# Shaping a minibinder against a rubrerythrin domain protein

Our target is a bacterial rubrerythrin diiron-binding domain-containing protein: MTIQTASEGISFARELETKSADFYEQLAGKFPAQAETFRSYAAANKKHVTNIERAYYGVITDAIEGCYAFKLEPEQYPLDWELGEVPELSSVLAKALQNEETIVRFYKEAAEQSKGTMADVPRAFLLVARKHEERIEELKSLAARQ

Our starting design is a minibinder of 75 residues: MKKKLTKKEKKDYIEILEDYAEVIEKIIENLNKLLKKPTEKNLKLAKEIAKDLKKTIKDFLKLYEEFKEKLKENQ

Computed backbone of the complex, before any changes:
């Protein structure tokens, strides 16, 4: 289903960040040596949600009641949060990297599409994208040591 | 192994909880604004963001309970 309204876009961002937080919390439980890092990522995901929501609800307070245009296709942003019963760290890091790269693509496209119509929301999307890019570099470094 | 919350982790919990409180306030302000002029469009939007409020409060309470439990483990 195409994401078209502002509300639909914010809901999708909220969902992906929430699932990402749950994913990293599960990893923290399964990989004690990396648990602090993974819990830090889950905490960051929760901050991403509040940052986006602050920007969105700031606009809706001063803005028109209408929807704002996106044309985002969820199938272009495949995310895989599944862990096996006994996950291997190298496999999990590869999956995490794929998910993070997809999340960055989503936020950059969402920011481009909402530019000029959603006030501070595109900037919030880009700031969150940058946080995910930083996480990608950290994950690459961790994977290289495996 | 049971893990004590670090100073940074405690700070993160507090900041996120404060952020949720700010979002909750903004949603309530929006609801008040929409209900002052209760057109059919405004009532429909108010219903939508009331769902958002409920979800945000649930997220806040979940995090708050998690924080409380982890603080007890530090004791």
């Amino acid at each position: 289903m195409t994401i078209q309204t502002a509300s639909e876009g914010i809901s999708f961002a909220r969902e992906l960040e929430t699932k990402s937080a749950d994913f990293y919390e599960q990893l923290a439980g399964k990989f004690p040596a990396q648990a602090e890092t993974f819990r830090s990522y889950a905490a960051a995901n929760k901050k991403h949600v509040t940052n986006i929501e602050r920007a969105y609800y700031g606009v809706i307070t001063d803005a028109i009641e209408g929807c704002y245009a996106f044309k985002l296709e969820p199938e272009q942003y495949p995310l895989d949060w599944e862990l096996g019963e006994v996950p291997e760290l190298s496999s999990v890091l590869a999956k995490a990297l794929q998910n993070e790269e997809t999340i960055v693509r989503f936020y950059k496209e969402a920011a481009e599409q909402s530019k000029g119509t959603m006030a501070d929301v595109p900037r919030a999307f880009l700031l969150v994208a940058r946080k995910h890019e930083e996480r990608i570099e950290e994950l690459k470094s961790l994977a290289a040591r495996q | 192994m049971k893990k004590k919350l670090t100073k940074k982790e405690k700070k993160d919990y507090i900041e996120i909880l404060e952020d949720y409180a700010e979002v909750i306030e903004k949603i309530i302000e929006n609801l008040n604004k929409l209900l002052k002029k209760p057109t059919e469009k405004n009532l429909k939007l108010a219903k939508e963001i009331a769902k958002d409020l409920k979800k945000t409060i649930k997220d806040f309470l979940k995090l708050y309970e998690e924080f409380k439990e982890k603080l007890k483990e530090n004791q």

Let's begin with the site. The target presents a helical stretch running from Glu36 and Arg39, through Ala43, Lys46, Lys47 and Thr50, to Glu53, Arg54, Tyr57 and Gly58. Its Arg14 lies nearby, and a loop carries Ile60, Thr61, Asp62 and Glu65.

Every structure and outcome here is computed, and nothing is measured. We compare each variant with the baseline, meaning the best design so far. At first that is the starting design, which cannot be placed on the target with any confidence. Substitutions are always in the binder.

## 1. Val23 to Tyr

Our calculations indicate that changing Val23 to Tyr, in helix 1, disfavors complex formation. Neither version has a reliable position on the target, so we have no contacts to explain why. We keep the valine.

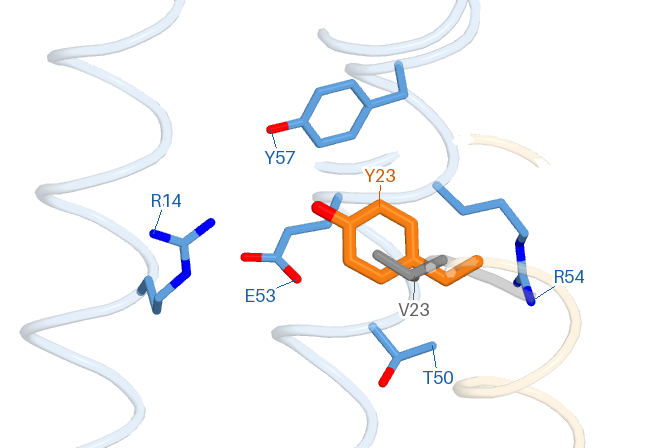
Val23 to Tyr, with the old side chain in gray, the new one in orange, and target Arg14, Thr50, Glu53, Arg54 and Tyr57 in blue. These views use one predicted model apiece and draw its polar contacts as dashes; the text goes by what most predictions agree on, which may be fewer bonds.

## 2. Lys55 to Arg and Thr56 to Val

Were the binder to take on Lys55 to Arg and Thr56 to Val, both in helix 2, the predicted result would be a large improvement in binding. Now we have an interface to examine. Arg55 forms a salt bridge with target Glu53, hydrogen-bonds to target Tyr57, and rests against target Arg14 despite their like charges. Val56 only grazes that glutamate.

Arginine's flat, branched tip can engage several partners at once, which makes it the likelier contributor, though we cannot separate the two substitutions. Both enter the baseline.

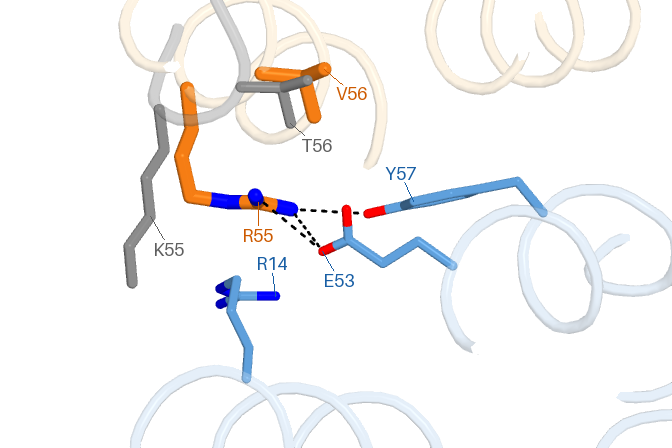
Lys55 to Arg and Thr56 to Val, beside target Arg14, Glu53 and Tyr57.

## 3. Asp19 to Gly

If we change Asp19 to Gly in helix 1, the complex is expected to form more readily. That may surprise you, because the aspartate hydrogen-bonds to target Thr50 and forms a salt bridge with target Arg54, while glycine hardly reaches either. Farther along, however, binder Asn30 gains a hydrogen bond to target Thr61. Perhaps removing the side chain lets the helix settle better as a whole. We carry Gly19 forward.

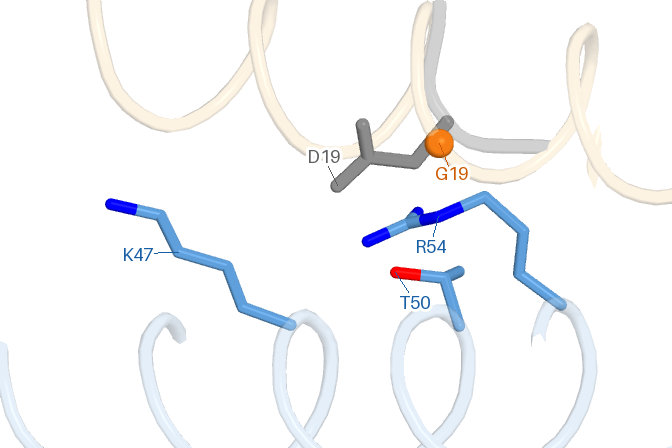
Asp19 to Gly, facing target Lys47, Thr50 and Arg54.

## 4. Ile16 to Tyr and Lys41 to Met

With Ile16 to Tyr in helix 1 and Lys41 to Met in helix 2, the binder is predicted to rank far below the baseline. Ile16 nestles against target Ala43, Lys46 and Lys47, and tyrosine loses the Lys46 contact. Binder Glu9 also loses its salt bridge to target Arg39, and binder Asp12 its packing against target Ala43 and Lys47. Met41 merely brushes target Glu65 and Gly66.

The bulky ring may be levering this end of helix 1 away, although it is not tested alone. We keep neither substitution.

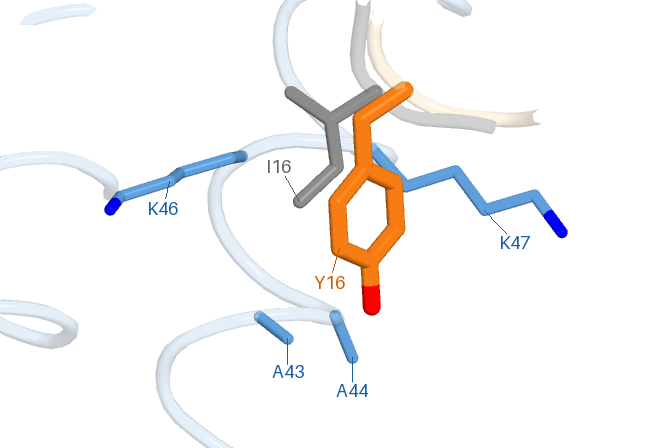
Ile16 to Tyr, beside target Ala43, Ala44, Lys46 and Lys47.

## 5. Asp59 to Glu

The predicted effect of Asp59 to Glu, in helix 2, is that binding gets neither stronger nor weaker. The aspartate has no lasting contact. The longer glutamate brings its negative charge near target Glu53, apparently at little cost. Asp59 stays.

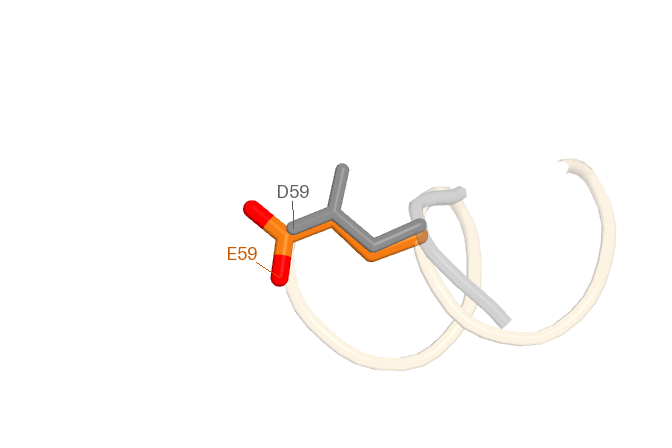
Asp59 to Glu, with no target residue close enough to be drawn.

## 6. Lys26 to Leu, Leu63 to Gln and Lys68 to Ala

For the variant combining Lys26 to Leu, Leu63 to Gln and Lys68 to Ala, computed affinity is maintained. In helix 1, Leu26 keeps lysine's contact with target Tyr57 and adds target Arg54, which binder Val23 gives up. In helix 2, Gln63 turns a glancing contact with target Lys46 into a hydrogen bond, while position 68 has no regular partner either way. The gains and losses may offset each other, and the baseline stands.

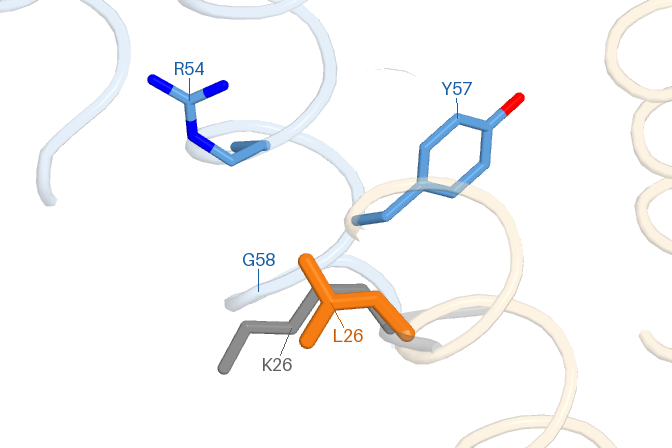
Lys26 to Leu, near target Arg54, Tyr57 and Gly58.

## 7. Lys26 to Leu

Our calculations indicate that Lys26 to Leu on its own is neutral toward complex formation. Leucine extends the packing from target Tyr57 to Arg54 and Gly58, but binder Val23 loses its contact with target Thr50. Extra contacts at one position need not help the whole interface. We do not adopt this variant.

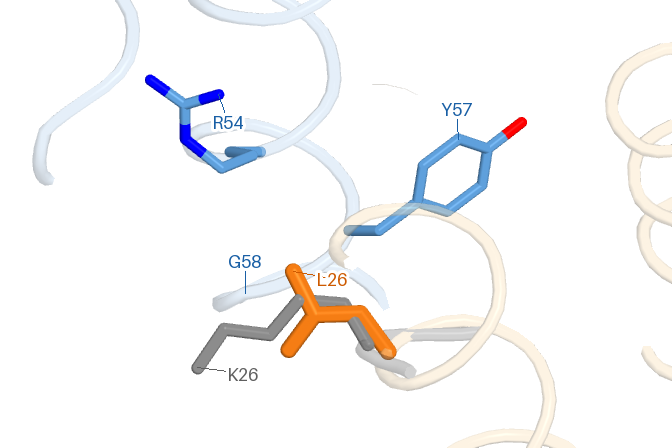
Lys26 to Leu as a single substitution, with target Arg54, Tyr57 and Gly58.

## 8. Leu45 to Met

Were the binder to take on Leu45 to Met in helix 2, we would expect no change in binding. The side chain trades one partner in the target's loop, Ile60, for another, Glu65. Meanwhile, binder Lys3 comes near the like charge of target Arg39. We retain Leu45.

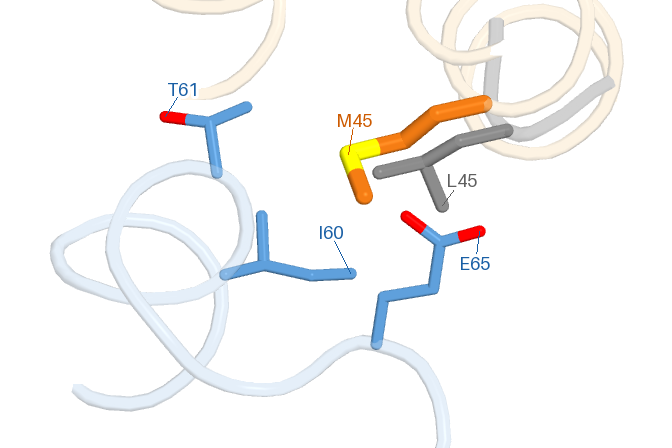
Leu45 to Met, beside target Ile60, Thr61 and Glu65.

## 9. Glu15 to Tyr, Tyr20 to His and Asn30 to Leu

With Glu15 to Tyr, Tyr20 to His and Asn30 to Leu, all in helix 1, the modelled binder ranks below the baseline. Tyr15 exchanges a salt bridge with target Lys47 for a hydrogen bond to target Asn51. His20 scarcely reaches target Thr50, where tyrosine packs. Leu30 still touches target Ile60 but loses asparagine's hydrogen bonds to target Thr61 and the Tyr57 backbone.

Binder Lys26 picks up target Gly58, while binder Leu34 slips off target Thr61. The lost polar pairings plausibly matter, but we cannot blame any one substitution. All three are dropped.

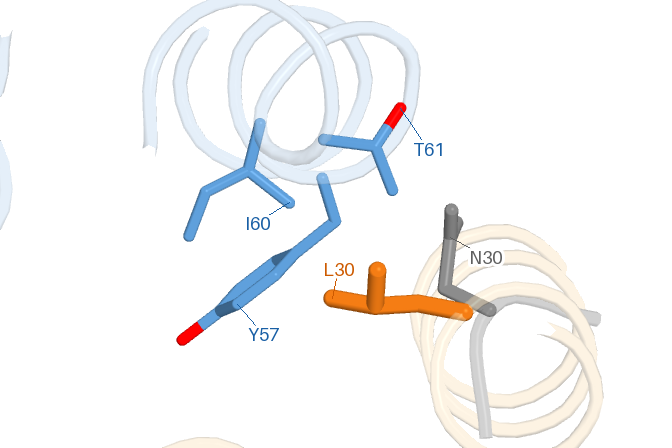
Asn30 to Leu, facing target Tyr57, Ile60 and Thr61.

## 10. Lys3 to Glu

If we change Lys3 to Glu, the complex is predicted to form just as readily. Reversing the charge gives this otherwise unengaged loop position a salt bridge with target Arg39. So near the chain's end, exposure to water and flexibility may leave that pairing worth little. Lys3 remains.

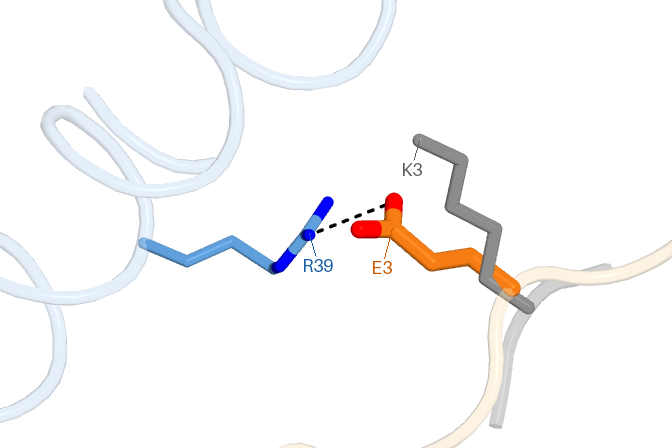
Lys3 to Glu, near target Arg39.

## 11. Lys26 to Leu, Ile27 to Leu and Leu63 to Gln

The computed effect of Lys26 to Leu, Ile27 to Leu and Leu63 to Gln is that binding gets stronger. Leu26 again lies against target Arg54 and Tyr57, and Gln63 again hydrogen-bonds to target Lys46. Leu27, in helix 1, contacts target Tyr57 just as isoleucine does.

Around them, partners shift. Binder Lys33 takes over Asn30's hydrogen bond to target Thr61, binder Ile49 replaces Asn30 against target Ile60, and binder Val23 leaves target Arg54. Variants 6 and 7 suggest that the different branching of Leu27 matters, though it may need its companions. All three join the baseline.

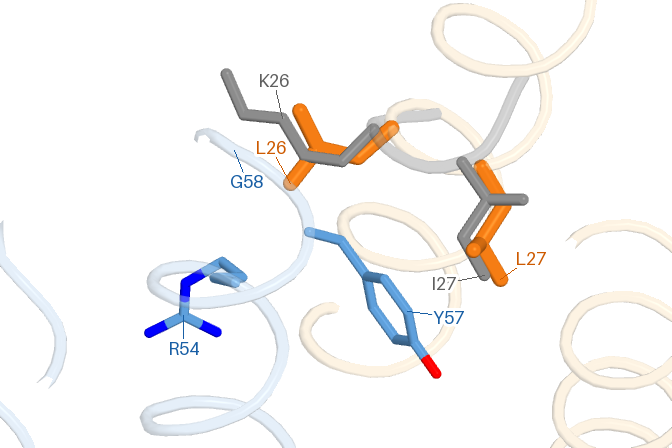
Lys26 to Leu and Ile27 to Leu, beside target Arg54, Tyr57 and Gly58.

## 12. Lys3 to Leu

The Lys3 to Leu variant's predicted affinity is maintained. Lysine has no consistent partner here, and leucine only skims target Arg39. This loop position seems indifferent to charge, and we leave it alone.

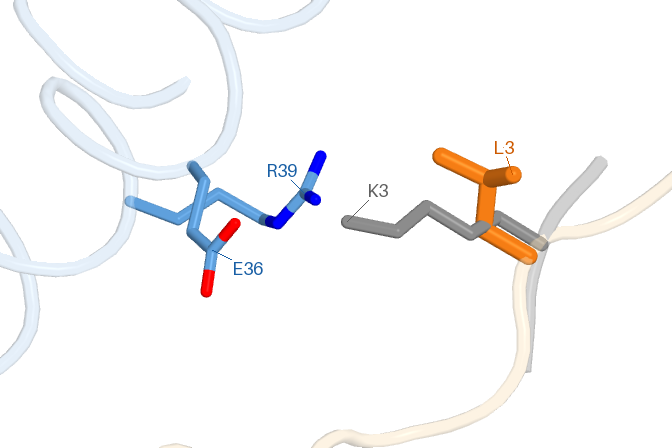
Lys3 to Leu, near target Glu36 and Arg39.

## 13. Tyr20 to Gln and Lys62 to Ala

Our calculations indicate that Tyr20 to Gln in helix 1, together with Lys62 to Ala in helix 2, is neutral toward complex formation. Glutamine gives up most of the ring's contact with target Thr50, and position 62 has no persistent contact in either form. The ring therefore looks dispensable, which hints that the loss in variant 9 owes more to positions 15 or 30. The baseline is unchanged.

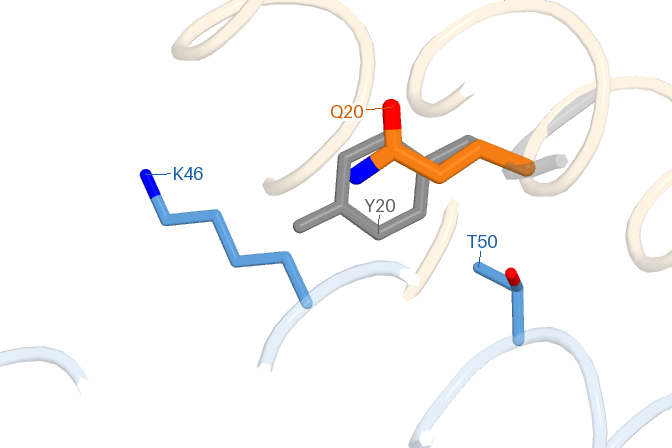
Tyr20 to Gln, beside target Lys46 and Thr50.

## 14. Lys8 to Gln, Lys33 to Tyr and Arg55 to Leu

Were the binder to take on Lys8 to Gln, Lys33 to Tyr and Arg55 to Leu, the predicted result would be a large loss of binding. In helix 1, Gln8 loses only a faint contact with target Ser40. Tyr33 still leans on target Thr61, but lacks lysine's hydrogen bond to it and the salt bridge to target Asp62. In helix 2, Leu55 keeps none of arginine's contacts with target Arg14, Glu53 and Tyr57.

Two polar anchors disappear together, which probably explains the size of the loss. We discard the variant.

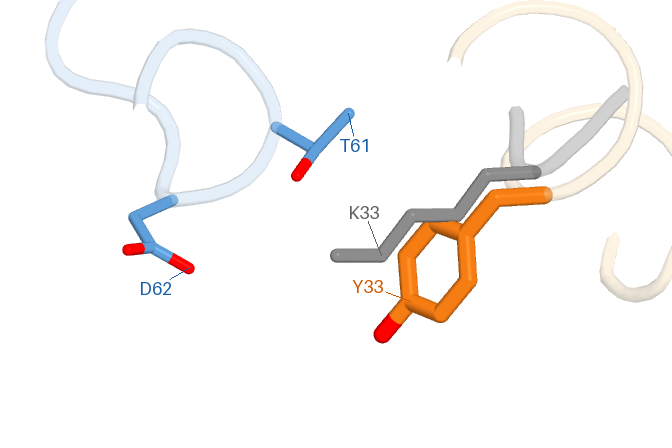
Lys33 to Tyr, facing target Thr61 and Asp62.

## 15. Glu9 to Gln, Leu45 to Phe and Ile49 to Leu

If we change Glu9 to Gln, Leu45 to Phe and Ile49 to Leu, the complex is expected to form as readily as before. In helix 2, Phe45 spreads across target Ile60, Thr61, Asp62 and Glu65, where leucine meets only Glu65. Leu49 keeps target Tyr57 but loses Ile60.

In helix 1, Gln9 forfeits the salt bridge to target Arg39, and Val23 regains target Arg54. Target Thr61 loses its hydrogen bond from binder Lys33 and its contact with binder Leu34. These exchanges seem to cancel, so we keep the baseline.

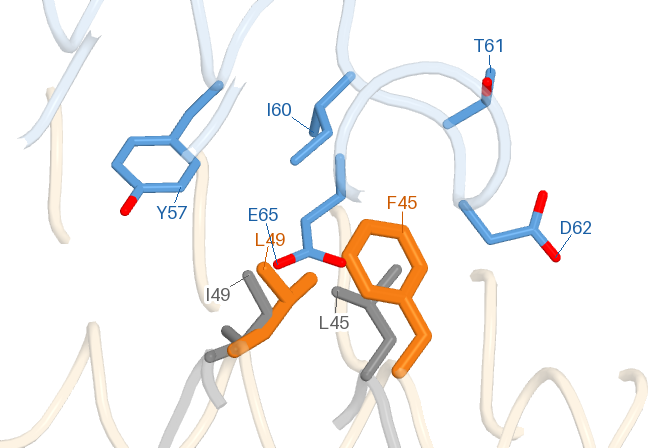
Leu45 to Phe and Ile49 to Leu, with target Tyr57, Ile60, Thr61, Asp62 and Glu65.

## 16. Leu26 to Gln

With Leu26 to Gln, the binder is predicted to rank alongside the baseline. Glutamine holds on to target Tyr57 and swaps Arg54 for Gly58. Lysine, leucine and glutamine can all lay carbon atoms against that tyrosine, which may explain the tolerance. Leu26 stays.

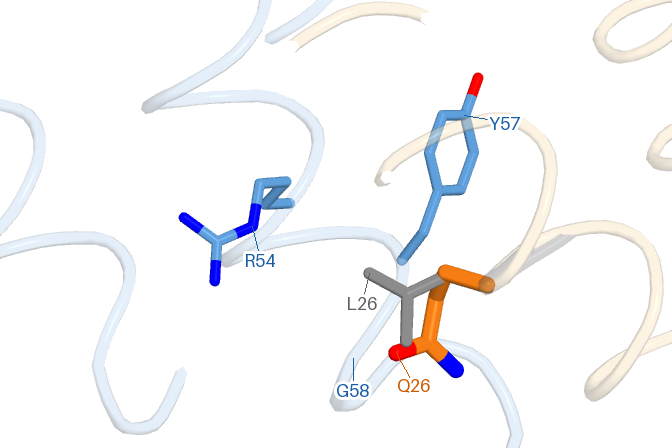
Leu26 to Gln, beside target Arg54, Tyr57 and Gly58.

## 17. Asp52 to Ser and Arg55 to Gly

The expected effect of Asp52 to Ser and Arg55 to Gly, both in helix 2, is that binding gets weaker. Serine preserves aspartate's hydrogen bond to target Tyr57 but not its packing. Glycine loses all of arginine's contacts with target Arg14, Glu53 and Tyr57, and may loosen the helix too. Again the evidence points to Arg55 without isolating it. We adopt neither substitution.

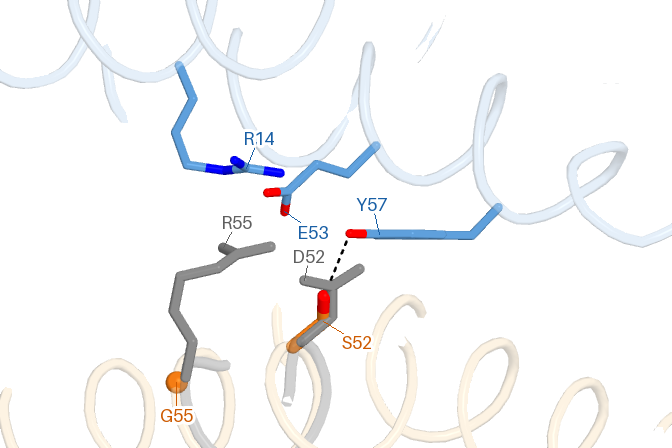
Arg55 to Gly and Asp52 to Ser, near target Arg14, Glu53 and Tyr57.

## What this target wants from a binder

Our best design is variant 11, predicted to bind far better than the start. It carries Asp19 to Gly, Lys26 to Leu, Ile27 to Leu, Lys55 to Arg, Thr56 to Val and Leu63 to Gln, and its interface is modelled with confidence.

Here is its sequence: MKKKLTKKEKKDYIEILEGYAEVIELLIENLNKLLKKPTEKNLKLAKEIAKDLKRVIKDFLKQYEEFKEKLKENQ

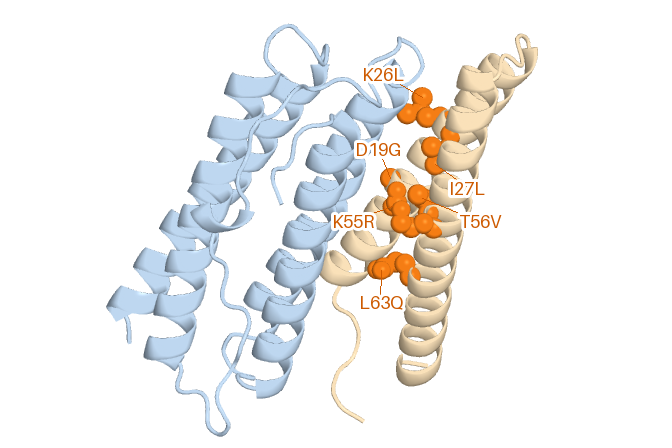
The whole final complex, with the target in pale blue, the binder in pale orange, and side chains that differ from the start as orange spheres.

So what should you take away? The predictions favor surrounding target Tyr57 with medium-sized aliphatic side chains, here binder Val23, Leu26, Leu27 and Ile49, backed by hydrogen bonds from binder Asp52 and Arg55. That arginine also pairs with target Glu53.

Toward one end, they favor binder Asn30 and Lys33 as polar partners for the target's Tyr57 backbone, Thr61 and Asp62. Toward the other, the binder's acidic Glu9, Asp12, Glu15 and Glu22 meet target Arg39, Lys47 and Arg54, while binder Ile16 sits over target Ala43. Between these, the tiny Gly19 is preferred to aspartate opposite target Thr50.

Binder positions 3, 26, 45 and 59 tolerate the alternatives tried. The predictions argue against tyrosine at position 23, at least in the starting design. On the less direct evidence of combined substitutions, they also argue against a bulky ring at 16, and against stripping the polar contacts from positions 15, 30, 33 and especially 55.